A tryptophan juts from a strand at the very start of our target, a stretch of diaminopimelate epimerase, and a 94-residue minibinder lies alongside it. Every structure and effect described here is a computed prediction, plausible but never checked by measurement.

Target sequence: MKFWKMHGLGNDYIVVDNRREELAEEALPDLARKLCRRRFSVGSDGILLVYDSEVADAKMRIFNPDGSEAEMCGNGIRCFVKFCYENRIISKLDPTVET

Starting binder: GPPRIPRVRNIPPDGDPSDDSPASRRHGYLPLDPNGSIPPLVFAFDLPNDAEPSEEILALLRELETASDPEAVIDRLREAARREGGEVEVYNLN

This is the structural model for those sequences.
């Protein structure tokens, strides 16, 4: 599995391009609970997943360490956009992100 | 210097992408840490399993948090990833 551990403004995130990794929908809550555990696993404030979007340049999904899905994450979107630029998922100067 | 990151415009699930109001743009621009109080490190993992990294990899990540010589720990992290049939790249985004 390919993933990045990234930091932004005092938070850290695991970022996965799920267009390529194709992690099963039913596995996402458990994966977040496992990988986000500090000292026992990778440790992060959450997992950010990249999807294709019909209405924006990319779609971001967010899973909290407890396995629940969040709608928005202000610090996370910075990590998400940087990940997308470095991996050539987004090339615009003013990209839009569906959440 | 001023941040060089792109402006971001988020569209919530029930949002109208043609809506150009100030409220619609409220979350569209968040700079990276512009003052660089701690340089952001990025660890790009490519590991052969679809689950958790090995205990060796995790121990090296913990060691890195307090390392006086982080370059040496990063070299060991790369080597451990290769031994497991994977790879780790490390970027400084500063």
């Amino acid at each position: 599995m390919k993933f990045w551990k990234m930091h932004g403004l005092g938070n850290d995130y695991i970022v996965v391009d799920n267009r390529r990794e194709e992690l099963a929908e039913e596995a996402l809550p458990d994966l977040a609970r496992k990988l986000c555990r500090r000292r026992f696993s990778v440790g992060s404030d959450g997992i950010l997943l990249v999807y294709d979007s019909e209405v924006a340049d990319a779609k971001m999904r967010i899973f909290n360490p407890d396995g629940s899905e969040a709608e928005m994450c202000g610090n996370g979107i910075r990590c998400f956009v940087k990940f997308c630029y470095e991996n050539r998922i987004i090339s615009k100067l003013d990209p839009t992100v569906e959440t | 210097g001023p941040p060089r990151i792109p402006r971001v415009r988020n569209i919530p699930p029930d949002g109208d992408p043609s809506d150009d109001s100030p409220a619609s743009r409220r979350h569209g621009y968040l700079p990276l840490d512009p003052n660089g109080s701690i340089p952001p490190l990025v660890f790009a993992f490519d590991l052969p399993n679809d689950a958790e990294p090995s205990e060796e990899i995790l121990a090296l990540l913990r060691e890195l948090e307090t390392a006086s010589d982080p370059e040496a720990v990063i070299d060991r992290l790369r080597e451990a990833a290769r031994r497991e049939g994977g790879e780790v790249e490390v970027y400084n985004l500063n």

The binder's first strand pairs with the target's strand: binder Phe43, Phe45 and Leu47 form backbone hydrogen bonds with target Lys5, Phe3 and Met1, respectively. Binder Val42, Ala44 and Tyr91 gather around the target's tryptophan, Trp4. Each variant carries mutations made to the working design, the best binder so far, which is initially the starting sequence.

What happens with Leu32Phe, Asp46Ala and Pro53Ala? Predicted affinity decreases, and the binder can no longer be placed reliably. Loop residue Leu32 only grazed target Arg78 and Lys82, but Asp46, in the first strand, lay against target Lys2, and loop residue Pro53 against target Phe3 and Val42. Losing a complementary charge or a rigid, nonpolar ring could explain the decline.

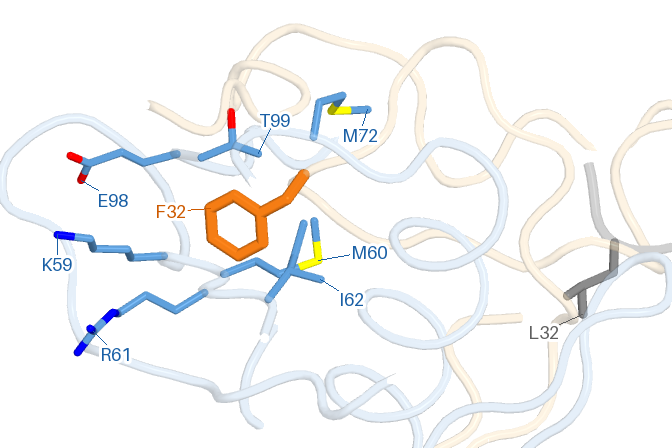
Leu32Phe is overlaid on the earlier pose near target Met60, Arg61 and Met72, with the old side chain gray, the new one orange and target residues blue. Throughout, dashed lines are the polar contacts of just the one model drawn; the text goes by what most predictions agree on, which may be fewer bonds.

How about Asp46Arg with Tyr91Leu? The modelled interaction gets weaker, with no dependable binding position. Arginine brings a positive charge to the spot beside target Lys2, while leucine removes the second strand's aromatic ring from target Trp4. Charge repulsion is a plausible cause, though the mutations cannot be separated.

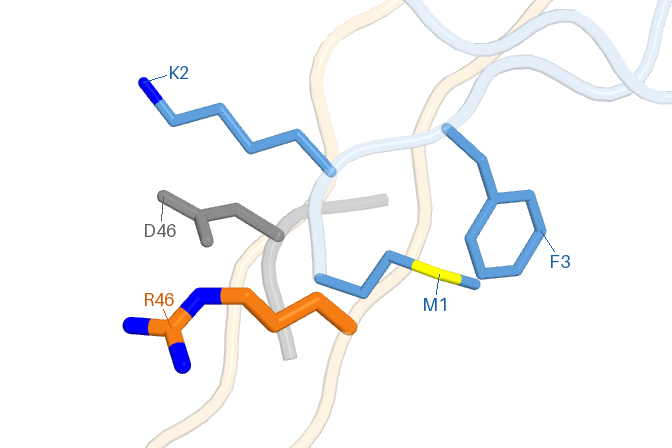
Asp46Arg is overlaid on the earlier pose beside target Met1, Lys2 and Phe3.

What do Asn10Trp, Leu41Ala and Glu52Thr do together? This variant is predicted to bind worse, and its placement is uncertain. In the loops, Asn10 had no lasting contact and Glu52 rested on target Leu35; in the first strand, Leu41 brushed target Lys5 and His7. These modest contacts do not reveal which mutation is responsible.

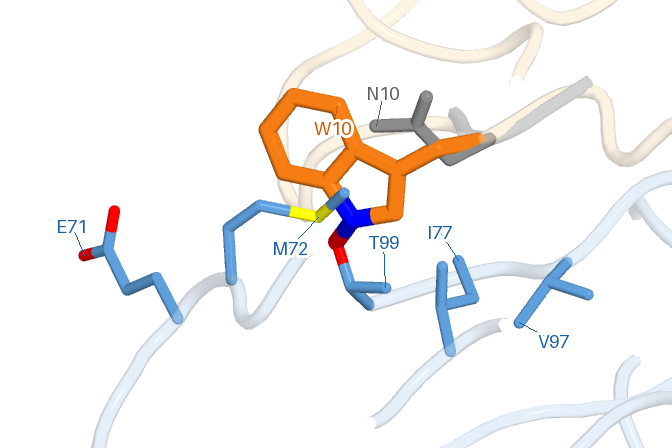
Asn10Trp is shown with target Met72, Ile77 and Val97.

What if the binder's opening loop takes Pro6Leu and Val8Ala? Predicted affinity stays about the same. The binder shifts, and Leu6 meets target Met72, Ile77 and Thr99 while bonding, backbone to backbone, with target Val97. Ala8 keeps valine's contacts with target Ile77 and Val81, loses Val97 and gains a backbone bond to Pro95. Binder Arg7 also forms a salt bridge with target Asp94. New contacts need not add up to a gain, and the starting sequence remains the working design.

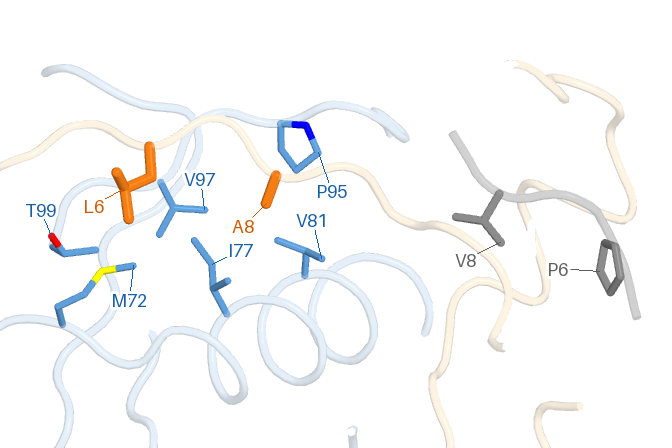
Pro6Leu and Val8Ala appear near target Met72, Ile77, Val81 and Val97, with the old binder overlaid on the new pose.

How does the binder respond to Phe45Leu, Leu47Tyr and Tyr91Phe? Predicted affinity falls, and no trustworthy arrangement emerges. Phe45 laid its ring against target Phe3, Leu47 held target Met1 through its backbone, and Tyr91 touched target Trp4. Tyrosine can offer the same backbone bond and phenylalanine keeps a ring, so the lost aromatic contact at position 45 is the likeliest suspect.

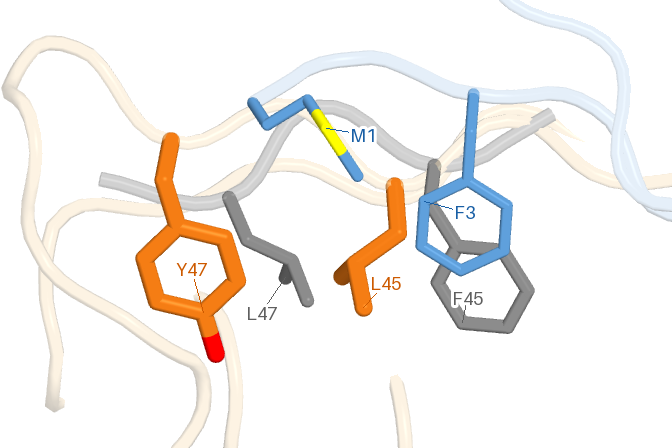
Phe45Leu and Leu47Tyr are drawn with target Met1 and Phe3.

What comes of Leu32Asp with Pro40Tyr? Predicted affinity rises sharply, and this becomes the working design. Pro40, in the first strand, only skimmed target His7, whereas Tyr40 nestles among target Met6, Gly8, Cys79 and Lys82. Next door, binder Leu41 gains a backbone hydrogen bond to target His7, extending the strand pairing, and binder Asn94 gains a hydrogen bond to target Lys82. Asp32 makes no persistent contact, so the tyrosine probably matters more: it covers more surface and suits a strand better than proline does.

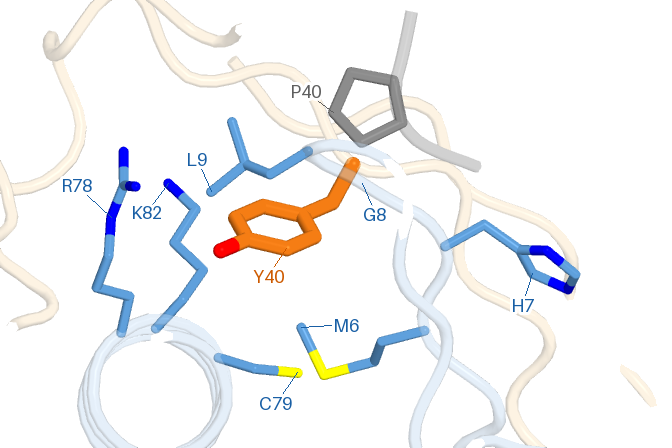
Pro40Tyr is shown among target Met6, His7, Gly8, Cys79 and Lys82.

What would you expect from Pro6Trp, Phe43Tyr and Ala44Leu? The modelled interaction gets much weaker. Trp6 turns faint loop contacts into firmer ones with target Met72, Ile77, Val97 and Thr99. Tyr43 keeps its backbone bond but leans on target Lys5 instead of His7, and Leu44 still meets target Trp4. The binder moves, however, losing the hydrogen bonds from its Asn49 to target Met1 and from its Asn94 to target Lys82. Extra bulk along the paired strand may spoil the fit.

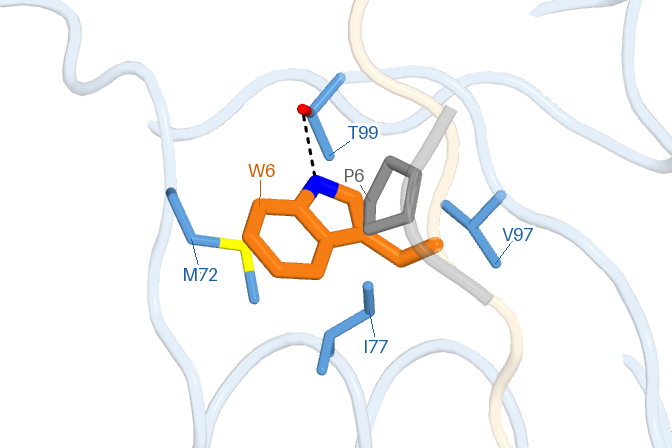
Pro6Trp is drawn with target Met72, Ile77, Val97 and Thr99.

And Val42Asp, Phe45Ser and Arg62Glu? Predicted affinity falls steeply, leaving no reliable model of the complex. Binder Val42 lay against target Trp4 and Met6, and Phe45 against target Phe3, all greasy partners poorly suited to small polar groups. Arg62, in the first helix, donated a hydrogen bond to the backbone of target Arg39, which glutamate's side chain cannot normally do. Any of these changes could hurt.

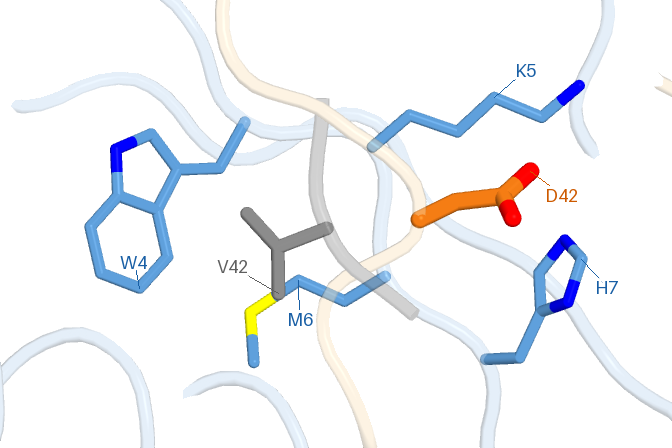
Val42Asp appears beside target Trp4, Lys5, Met6 and His7.

Where do Ile5Gln, Val42Gly and Tyr91Phe lead? The variant is predicted to bind far worse, and where it sits is unclear. Glutamine makes polar a loop position that touched target Val55 and Val97, while Tyr91 only grazes target Trp4 in the working design. Glycine removes the side chain between target Trp4 and Met6 and tends to loosen strands, making it a likely contributor.

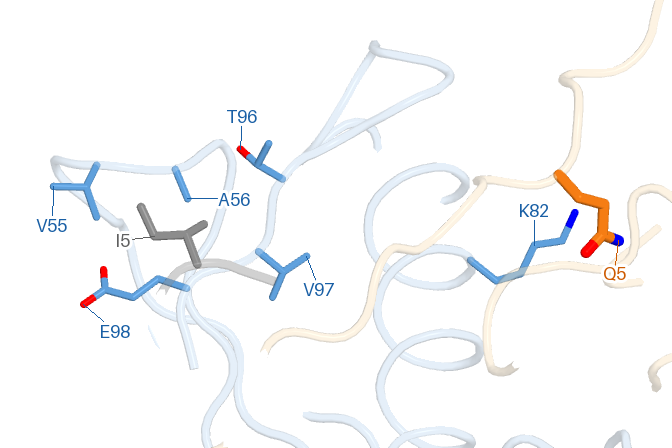
Ile5Gln is overlaid on the earlier pose near target Val55, Ala56 and Val97.

What is the effect of Arg25Met, Pro34Leu and Val42Ser? They are predicted to weaken binding greatly, again without a settled placement. Neither loop residue, Arg25 or Pro34, had a steady partner on the target. That points toward position 42, where serine seems a poor substitute for valine against target Trp4 and Met6, although the loop mutations could act indirectly.

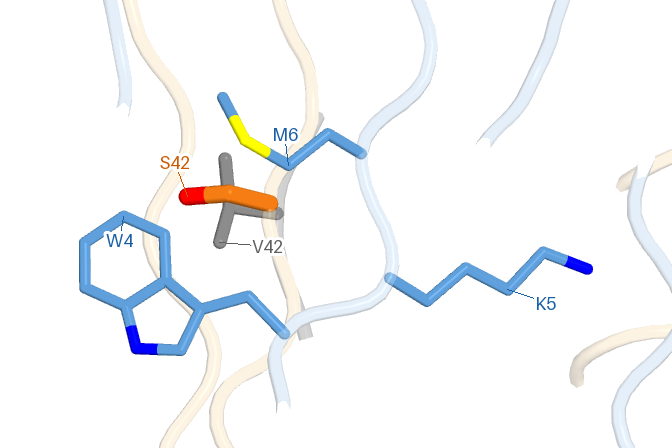
Val42Ser is shown with target Trp4, Lys5 and Met6.

What if Tyr40Pro is combined with Phe45Leu? Predicted affinity decreases sharply, and the complex cannot be modelled with confidence. The variant gives up both the tyrosine that reached target Met6, Gly8, Cys79 and Lys82 and the ring that met target Phe3. Either loss could undermine the first strand's grip.

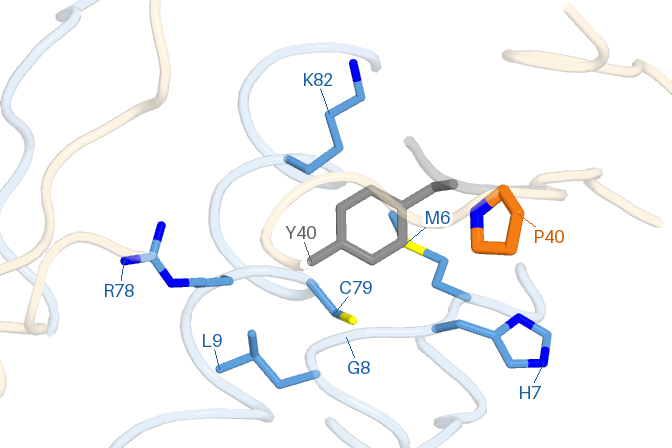
Tyr40Pro is drawn among target Met6, Gly8, Cys79 and Lys82.

What follows from Arg25Leu and Ala44Met? The modelled interaction gets far weaker. Loop position 25 has no lasting contact with either side chain, and Met44 lies against target Trp4 as alanine did. Yet the binder shifts, and its Glu52 loses touch with target Leu35 and Ser41. As with leucine at position 44, a larger side chain may push the binder out of place.

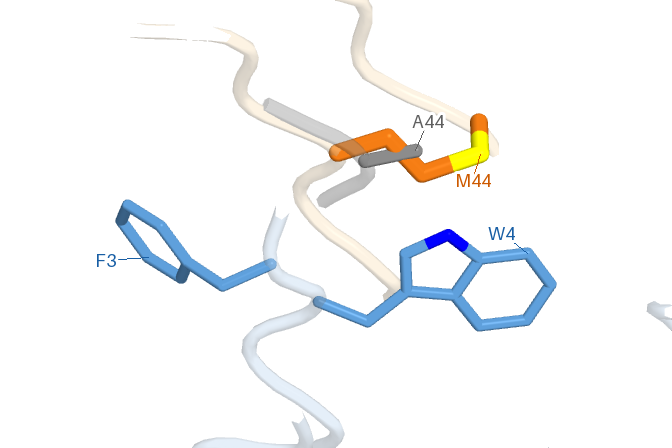
Ala44Met is shown beside target Phe3 and Trp4.

How does Ser24Tyr with Phe45Leu fare? It is predicted to bind much worse, with no convincing position on the target. Loop residue Ser24 had no regular contact, so suspicion falls on Phe45Leu. Leucine is nonpolar too, but target Phe3 may prefer a broad, flat ring as its partner.

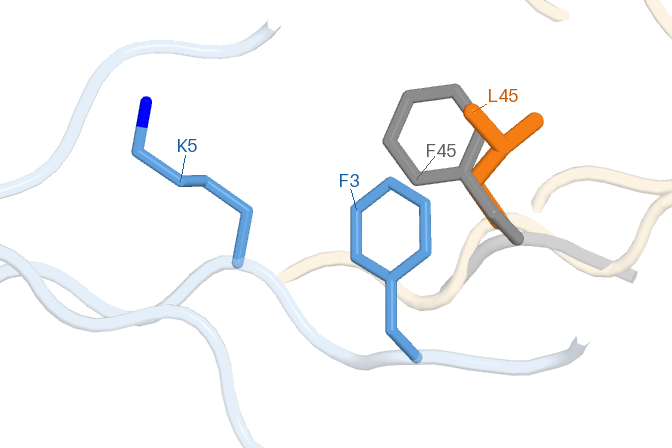
Phe45Leu appears with target Phe3 and Lys5.

What about Ala44Glu, Phe45Leu and Leu58Arg? Predicted affinity falls a long way. Glu44 forms a salt bridge with target Lys2 and a hydrogen bond to target Trp4, and Leu45 still touches target Phe3 and bonds to its backbone. In the first helix, Arg58 trades leucine's contact with target Val42 for one with target Phe40, including a hydrogen bond. But as the binder moves, its Asn49 lets go of target Met1 and its Glu52 of target Leu35. The new polar bonds apparently cannot offset the other changes, which include more bulk at position 44 and no ring at 45.

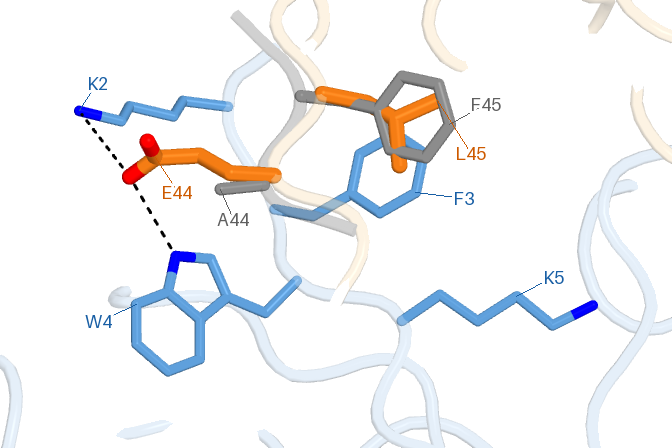
Phe45Leu and Ala44Glu are drawn with target Lys2, Phe3, Trp4 and Lys5.

How do Ile11Pro, Asp32Leu and Tyr91Lys play out? Predicted affinity increases, and all three pass into the working design. With the binder repositioned, two loop positions that lacked steady partners find them: Pro11 rests on target Met72, and the restored Leu32 on target Leu93. Lys91 lies against target Trp4, which tyrosine only brushed. The nonpolar loop contacts may help, as may lysine's long, positively charged chain beside an aromatic ring, but no single mutation can take the credit.

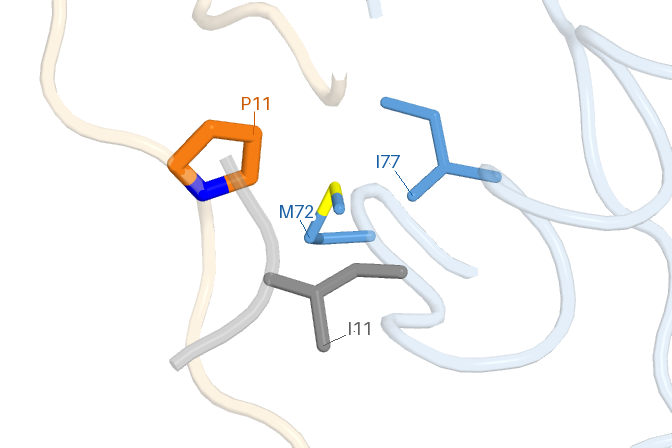
Ile11Pro is shown near target Met72 and Ile77, with the old binder overlaid on the new pose.

What do Asn10Tyr, Leu47Tyr and Leu58Ala bring? Together they are predicted to strengthen binding, and the working design keeps them. Tyr10 only skims target Met72, as asparagine did, and Tyr47 retains the backbone bond to target Met1. Ala58 leaves target Val42 and sits against target Arg39, Phe40 and Ser41. The binder shifts, so that its Glu52 gives up target Leu35 and Ser41 for a salt bridge with target Lys34, its Pro53 meets target Leu35 and its Phe43 meets target Lys5. The smaller alanine may let the helix settle closer, though its effect is not isolated. Binder Asn49 loses its bond to target Met1 here too, so that loss alone is unlikely to explain the earlier declines.

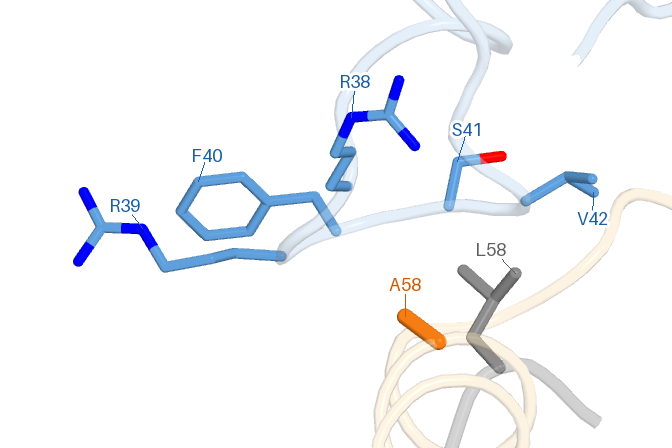
Leu58Ala appears beside target Arg39, Phe40, Ser41 and Val42.

This last variant is the best design overall, predicted to bind far better than the start and modelled with a confident interface. It carries Asn10Tyr, Ile11Pro, Pro40Tyr, Leu47Tyr, Leu58Ala and Tyr91Lys.

Final binder: GPPRIPRVRYPPPDGDPSDDSPASRRHGYLPLDPNGSIPYLVFAFDYPNDAEPSEEIAALLRELETASDPEAVIDRLREAARREGGEVEVKNLN

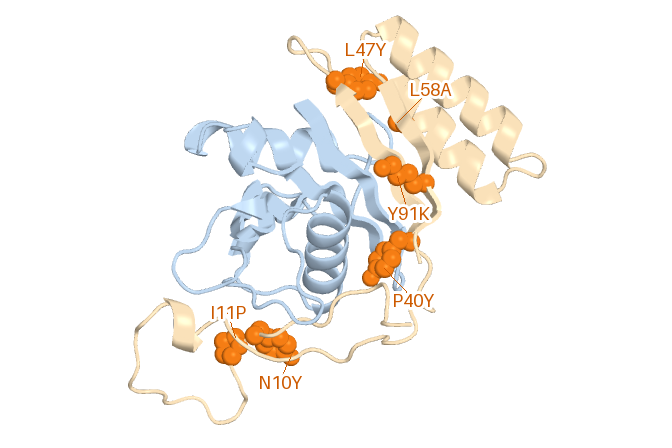
The whole final complex is shown with the target pale blue, the binder pale orange and the side chains that differ from the start as orange spheres.

For this target, the predictions favor a binder strand whose positions 41, 43, 45 and 47 bond through the backbone to target His7, Lys5, Phe3 and Met1. Along that strand they favor tyrosine at 40 against target Met6 and Cys79, a nonpolar valine at 42 against target Trp4 and Met6, a small alanine at 44, an aromatic ring at 45 against target Phe3, and an acidic residue at 46 beside target Lys2. Support seems to come from nonpolar loop residues at 11 and 32, alanine at 58 in the helix, and lysine at 91.

They disfavor proline at 40, glycine or polar residues at 42, larger side chains at 44, loss of the ring at 45 and loss of the negative charge at 46. Because every variant combines mutations, each of these preferences is an inference, best supported at positions 42, 44 and 45, where several variants agree.